# Fitting a helical minibinder to a MerR-type protein

How can one small protein cover leucines and aromatic rings while also satisfying the charged side chains around them? That is the chemical problem posed by this site on an HTH merR-type domain-containing protein from Corynebacterium. Nonpolar surfaces need a close fit that excludes water, whereas charges need either water or a polar partner.

All structures and binding effects described here come from computer prediction, with none measured in a laboratory.

Target sequence: MGLAELAARSGVGARTIRFYTTRGLLPAPARRGRAAVYGPGHLARLELIRTLQATGLSLNAIGDYLRRLPADASEEAIALHGALLAPWTADPAEHLDDAGLDERAGRALDEADRALLVQLRIIEADPRGGWQVRGGTLAEGIALLDAGLPPDAAEAARRLIDEHVAAIAEGLTEVFRERIWPRYRAGALDREAMLRIAGTFQPLTVSALVAALGDAVDVTKRRTVEGRRR

Starting binder, 89 residues in three helices: MSEEEQRLREEMFLEFHDVLNEAIELAEESDDDEDASVLLEVLPRMSPPILFAGKAAADNERGRRAFERHLDFLRDMVREVREEREARR

Here is the predicted structure of the unmutated complex.
Amino acid sequence: MGLAELAARSGVGARTIRFYTTRGLLPAPARRGRAAVYGPGHLARLELIRTLQATGLSLNAIGDYLRRLPADASEEAIALHGALLAPWTADPAEHLDDAGLDERAGRALDEADRALLVQLRIIEADPRGGWQVRGGTLAEGIALLDAGLPPDAAEAARRLIDEHVAAIAEGLTEVFRERIWPRYRAGALDREAMLRIAGTFQPLTVSALVAALGDAVDVTKRRTVEGRRR
Amino acid sequence: MSEEEQRLREEMFLEFHDVLNEAIELAEESDDDEDASVLLEVLPRMSPPILFAGKAAADNERGRRAFERHLDFLRDMVREVREEREARR
């Protein structure tokens, strides 16, 4: 297929495709006379690049990832890498440019304002330009900005959240390693049960964490009110 | 994110790539290996804990150790399936 068709099918602009080729992320196209000819392997690599970008990797790291693939990797093997990474992709709530972010915030945001929202993980710089916005928390972030949340408090809050998420990730790994995988290997869980557990374990855990956070906040509010009555 | 933190995160993804590639090769060597097919379904679904731990590893030593233990476990899973297949030959 030609460059224009590859761009249309991949959703990646022709200029970007040529840039990726120059950077070594894509192999050079074959030639038919003077015309460049792209194959299914180019389409599969473009789709994998998009997936890897959604995980937050730099273009240099994406290049390193692609170079570790076997030189003769089939289009199916490349596509399988992308499919296997799909559960890991960032799930941004909404993409907004600077003006869109200001409109959604209800006021103009300067550089310091945006830096604080990044520290709180409410917005994130988009590799395509602009911002990925977690819409469910933006109003709370603006309220914190308007209240004058110091940057060091924002940093401390981020470290606290990241530490507890790490502990949860560690604990879930331990549960799988000690309680789930050995039972499959011993025949106590069959293939279908293992696949069902694998397919639902992560989404169910994420939902449970959100619910548990809400419950913990409610309990803390009740204890504060009860403490004041005494 | 610091340049050092980003580099560590990127190294973790490359190490995971190597595990994925080994599992893919194992599955491609035999179409009828049930354990290899289960491995391909399990690895990516158990990998979000690695992604969370990778972010934490850039920020603290506990997350780094958790990532390393999890990656070693994934390697052990692949090795167990490969060794059992070879014993059946």

Each step mutates the running best binder and is compared with it.

## Helix 3 and the central helix

Problem: What does R69->T do in helix 3?

Solution: It scores about level with the start and is not kept. Arginine forms a salt bridge with target E170 but also sits near the positive target R177, which threonine only grazes. Losing an attraction and a repulsion together may leave little net change.

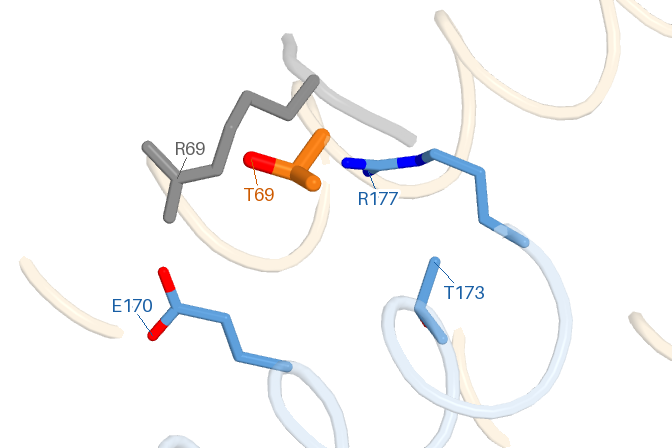
R69->T, with the old side chain in gray, the new one in orange and target E170, T173 and R177 in blue. Throughout, dashed lines are the polar contacts of just the one model drawn; the discussion ignores those that don't recur across predictions.

Problem: How do R9->Y, F52->W and F73->L, one in each helix, fare together?

Solution: The variant is expected to be a stronger binder and becomes the running best. Y9 keeps the hydrogen bond to the backbone of target T55 and trades target G56 for packing against L57. W52 extends beyond target V165 to L209. L73 retains target F176 and R177, exchanging W181 for T173. Better nonpolar packing may explain the gain, but no single mutation can take the credit.

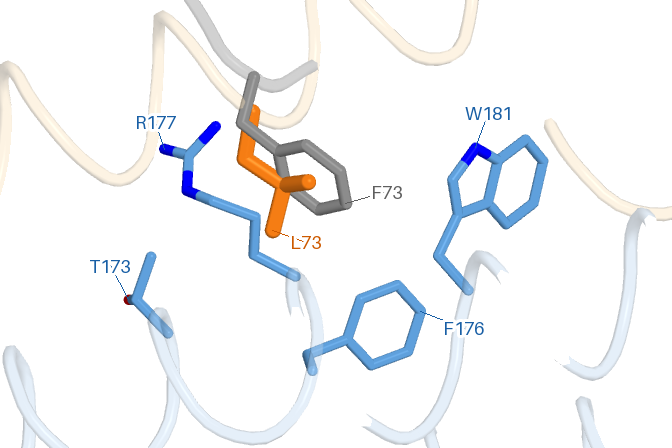
F73->L beside target T173, F176, R177 and W181.

Problem: Does L43->I in helix 2 matter?

Solution: It scores above the running best and is carried forward. Neither side chain touches the target steadily, so direct contacts do not explain this. Binder D35 gains packing against target Y184, and binder M46 against target A198, perhaps because isoleucine's branching changes how the helix sits.

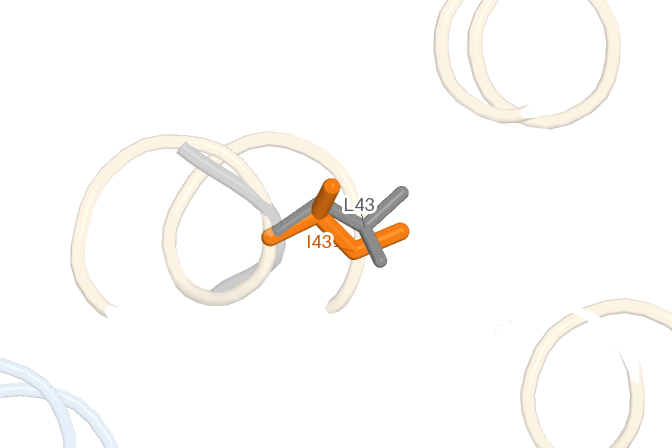
L43->I, with no target residue near enough to draw.

## Charged edges and the packing beside them

Problem: What follows from D18->S, P44->E and R62->W, spread across the three helices?

Solution: The result scores far below the running best and is dropped. S18 loses the salt bridge to target R68. E44 still lies against target L84, placing a charge beside a nonpolar group, and W62 shifts from target A166 to E163. The lost ion pair and the poorly matched charge are both plausible costs.

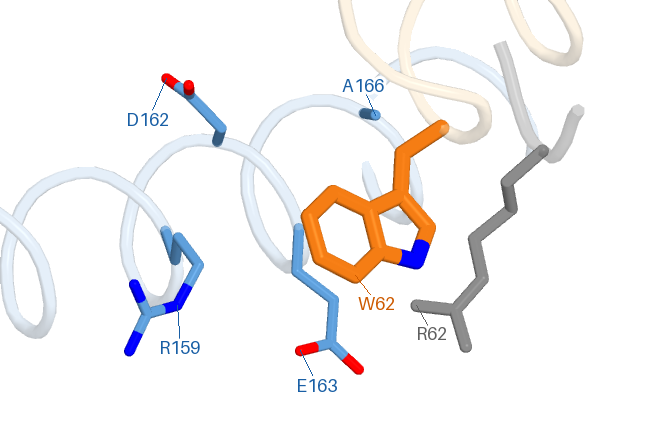
R62->W near target R159, D162, E163 and A166.

Problem: What happens when E80->N removes a charge from helix 3?

Solution: Predicted binding is about the same, and the running best stands. Asparagine preserves the hydrogen bond to target W181 and adds a backbone-mediated one with R185, suggesting that a neutral polar group can serve here.

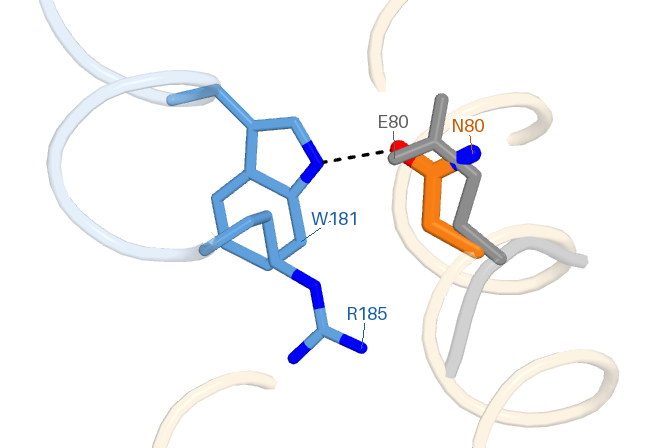
E80->N with target W181 and R185.

Problem: What about L14->F in helix 1, E41->N in helix 2 and A58->V in the following loop?

Solution: The set scores roughly even and is not adopted. F14 adds target A61 to leucine's partners, D64, Y65 and R68. N41 stays against target L195 but loses a salt bridge to R191. Binder position 58 has no lasting target contact either way. Gains and losses may offset each other.

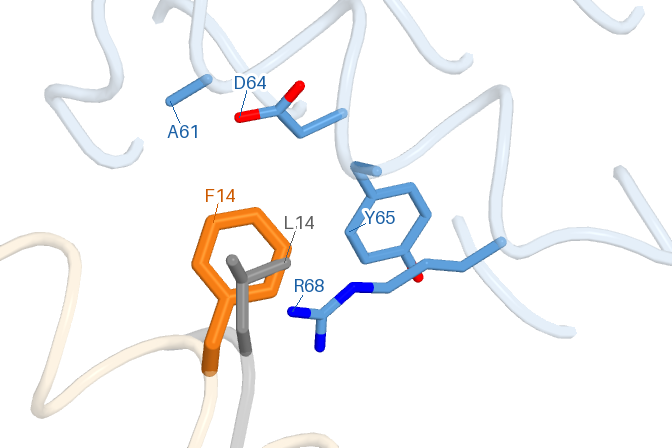
L14->F among target A61, D64, Y65 and R68.

## Helices 2 and 3 along the target's C-terminal region

Problem: How does the binder take L20->F, P49->K and R69->P?

Solution: It is expected to be a much weaker binder, and the mutations are discarded. Beforehand, L20 touches target L84, P49 rests on target F201 and Q202, and R69 pairs with target E170 and E174. The variant cannot be placed reliably, so its contacts are unknown. Proline lacks the backbone hydrogen-bond donor that a helix uses and may disrupt helix 3, though the other mutations could contribute.

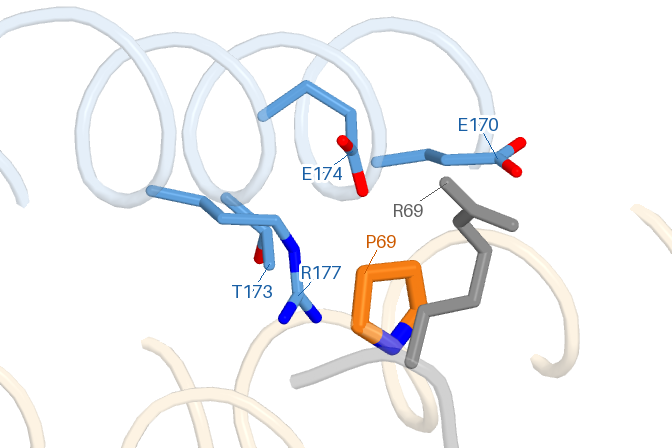
R69->P, overlaid on the earlier design's pose, near target E170, T173, E174 and R177.

Problem: What do V38->Y, R45->I and A57->F do along helix 2?

Solution: They score far below the running best, which stays. Y38 adds target M194 and L195 to Y184 and R191, and I45 adds target G199 to A198. F57 covers target D162 and V165, where alanine only brushes D162. Meanwhile, binder F13 and F16 leave target W88, and binder D35 stops packing against target Y184. The larger rings may gain local contact at the expense of the overall fit.

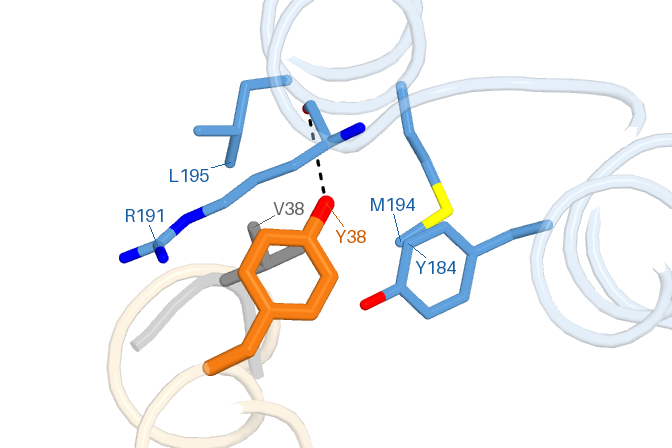
V38->Y facing target Y184, R191, M194 and L195.

Problem: How do R62->N, L73->F and M77->R affect helix 3?

Solution: A much weaker binder is predicted, so none is kept. N62 loses target A166, F73 loses target T173, and R77 keeps target W181 but leaves F176. The salt bridges from binder R69 to target E174 and from binder D76 to target R177 also disappear. Replacing methionine with a charge at this aromatic patch may be costly, but it is not tested alone.

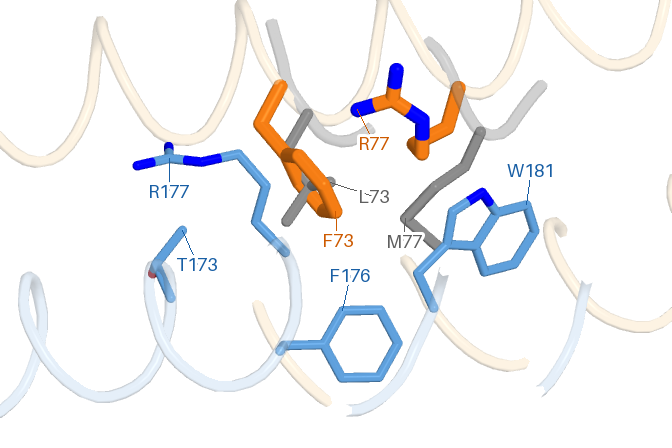
L73->F and M77->R beside target T173, F176, R177 and W181.

## Helix 1 and its neighbors

Problem: What is the effect of L14->M with R62->T and E80->K?

Solution: The combination scores below the running best and is set aside. M14 keeps leucine's partners and adds target A61, while T62 still touches target A166. K80 loses the hydrogen bond to target W181 and only skims the positive R185. Unlike glutamate or asparagine, lysine's charged side chain cannot accept that bond, making it a reasonable suspect.

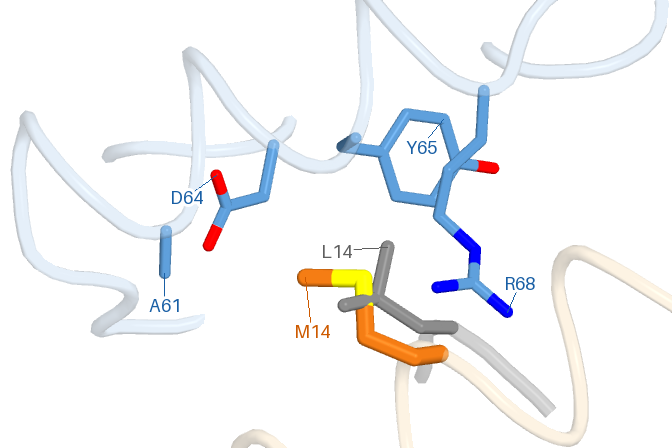
L14->M among target A61, D64, Y65 and R68.

Problem: What does E28->M do near the end of helix 1?

Solution: It scores about the same and is not retained. Glutamate scarcely reaches target A77, whereas methionine lies against both A77 and L80. Binder L20 loses target L84, however, so packing may simply be redistributed.

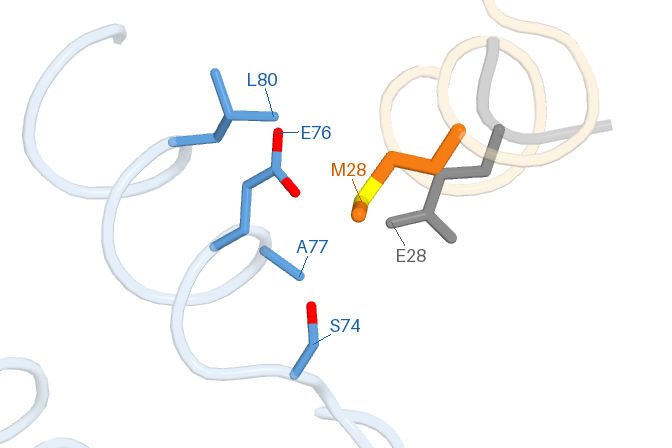
E28->M near target S74, E76, A77 and L80.

Problem: How do F13->A and I24->V in helix 1 fare with S37->Q in helix 2?

Solution: This variant scores above the running best and replaces it. F13 touches target L52, T55, L57, Y65, L85 and W88, of which alanine keeps only L85. V24 moves from target L80, H81 and L84 to A77, and Q37 gives up the hydrogen bond to target R191. These losses do not explain the gain. Smaller side chains on helix 1 may let the binder settle differently, since binder L20 now reaches target L80 and H81, and binder L40 reaches target L80.

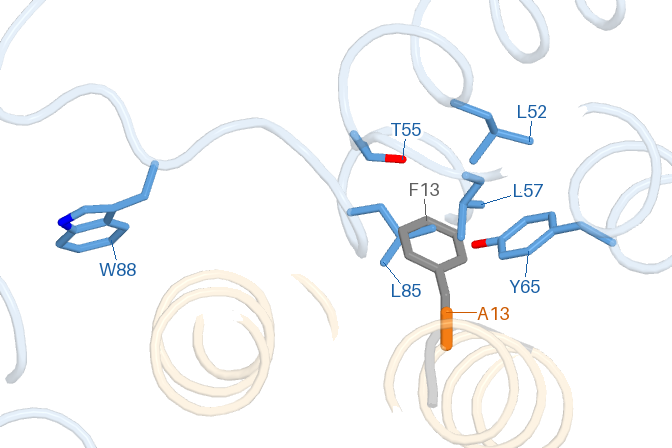
F13->A with target L52, T55, L57, Y65, L85 and W88.

## The prolines of helix 2 and the polar flanks

Problem: What does P44->R do by itself?

Solution: The variant is expected to be a weaker binder, so proline stays. Proline sits against target A83, whereas arginine reaches target L80, which binder L40 no longer touches. Together with the earlier set containing glutamate here, this suggests that the position suits a compact, uncharged residue.

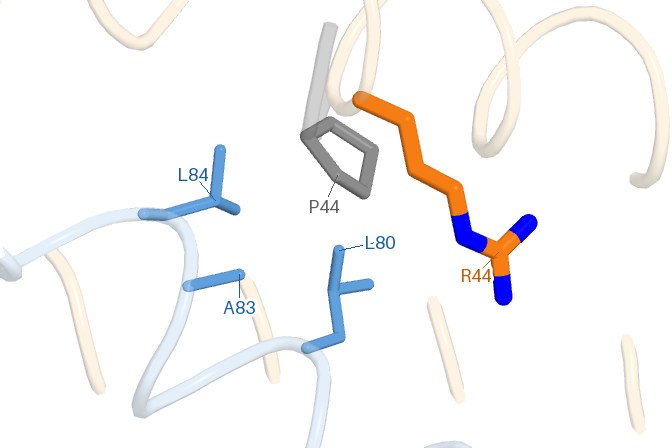
P44->R beside target L80, A83 and L84.

Problem: How does R69->T fare in helix 3 of the current running best?

Solution: Again it scores about level and is not adopted. The salt bridges to target E170 and E174 go, but threonine hydrogen-bonds to E170 and packs against E170, T173 and E174. These contacts may compensate.

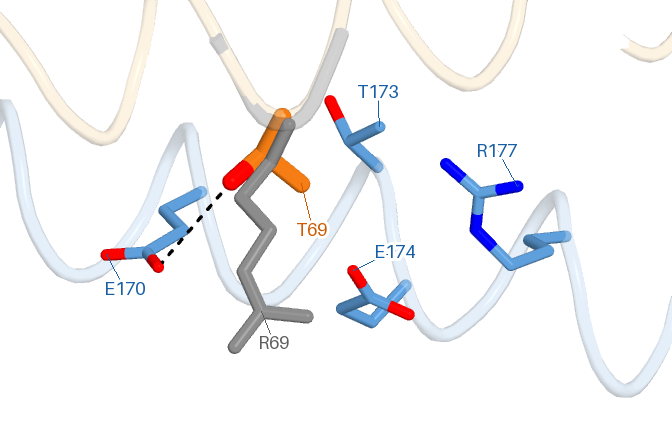
R69->T with target E170, T173, E174 and R177.

Problem: What comes of E10->D, P49->A and R62->Q, one in each helix?

Solution: They score below the running best and are left out. D10 keeps the hydrogen bonds to target S58 but no longer packs against L57. A49 loses target W88 and hardly reaches Q202, while Q62 forfeits a salt bridge to target E163. Several small losses may add up.

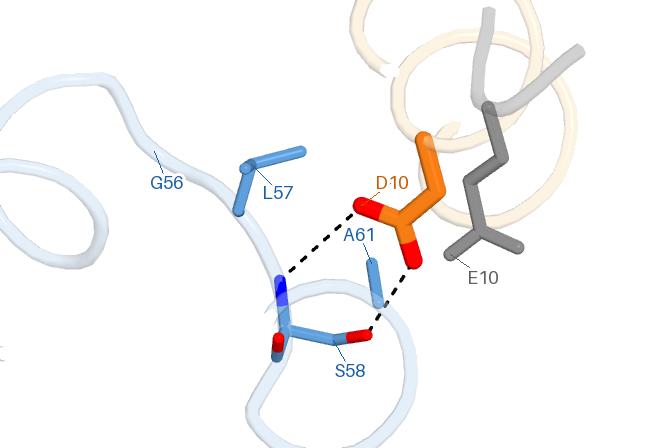
E10->D near target G56, L57, S58 and A61.

## The whole interface

The overall best design carries R9->Y, F13->A, I24->V, S37->Q, L43->I, F52->W and F73->L. It scores far above the start, and its interface is predicted with confidence.

Final sequence: MSEEEQRLYEEMALEFHDVLNEAVELAEESDDDEDAQVLLEVIPRMSPPILWAGKAAADNERGRRAFERHLDLLRDMVREVREEREARR

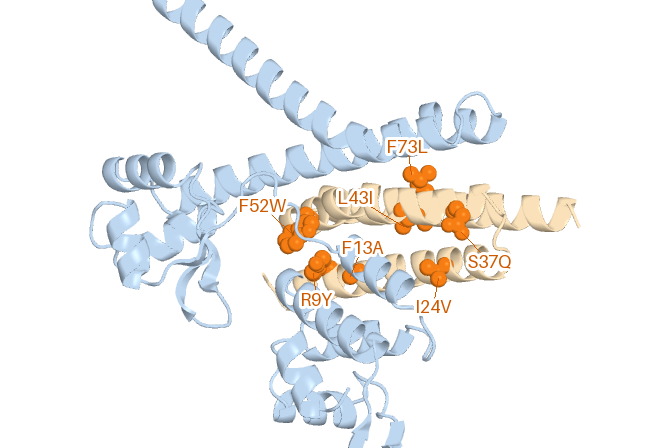
The final complex, with the target in pale blue, the binder in pale orange and side chains that differ from the start as orange spheres.

The predictions favor a nonpolar center with moderately sized side chains. Binder L14, L20 and L40 cover the target surface around Y65, L80 and L84, while binder V42, M46, L73 and M77 gather around target F176. Small A13 and V24 are favored as a group with Q37, as are aromatic Y9 and W52 with L73. Only I43 shows a predicted benefit on its own.

Around that center, the favored design supplies complementary polar groups: E10 for target S58, H17 and N21 for target H81, acidic D18 for target R68, acidic D35 and E84 for target R185, and a hydrogen-bond acceptor at position 80 for target W181. Binder position 69 accepts arginine or threonine.

The predictions argue against arginine in place of binder P44. Less certainly, because the mutations come in groups, they discourage replacing binder P49 or R62, or introducing proline at 69, positive charge at 77 or 80, or large rings at 38 and 57. They appear to favor the fit of the whole binder over extra contact at any one position.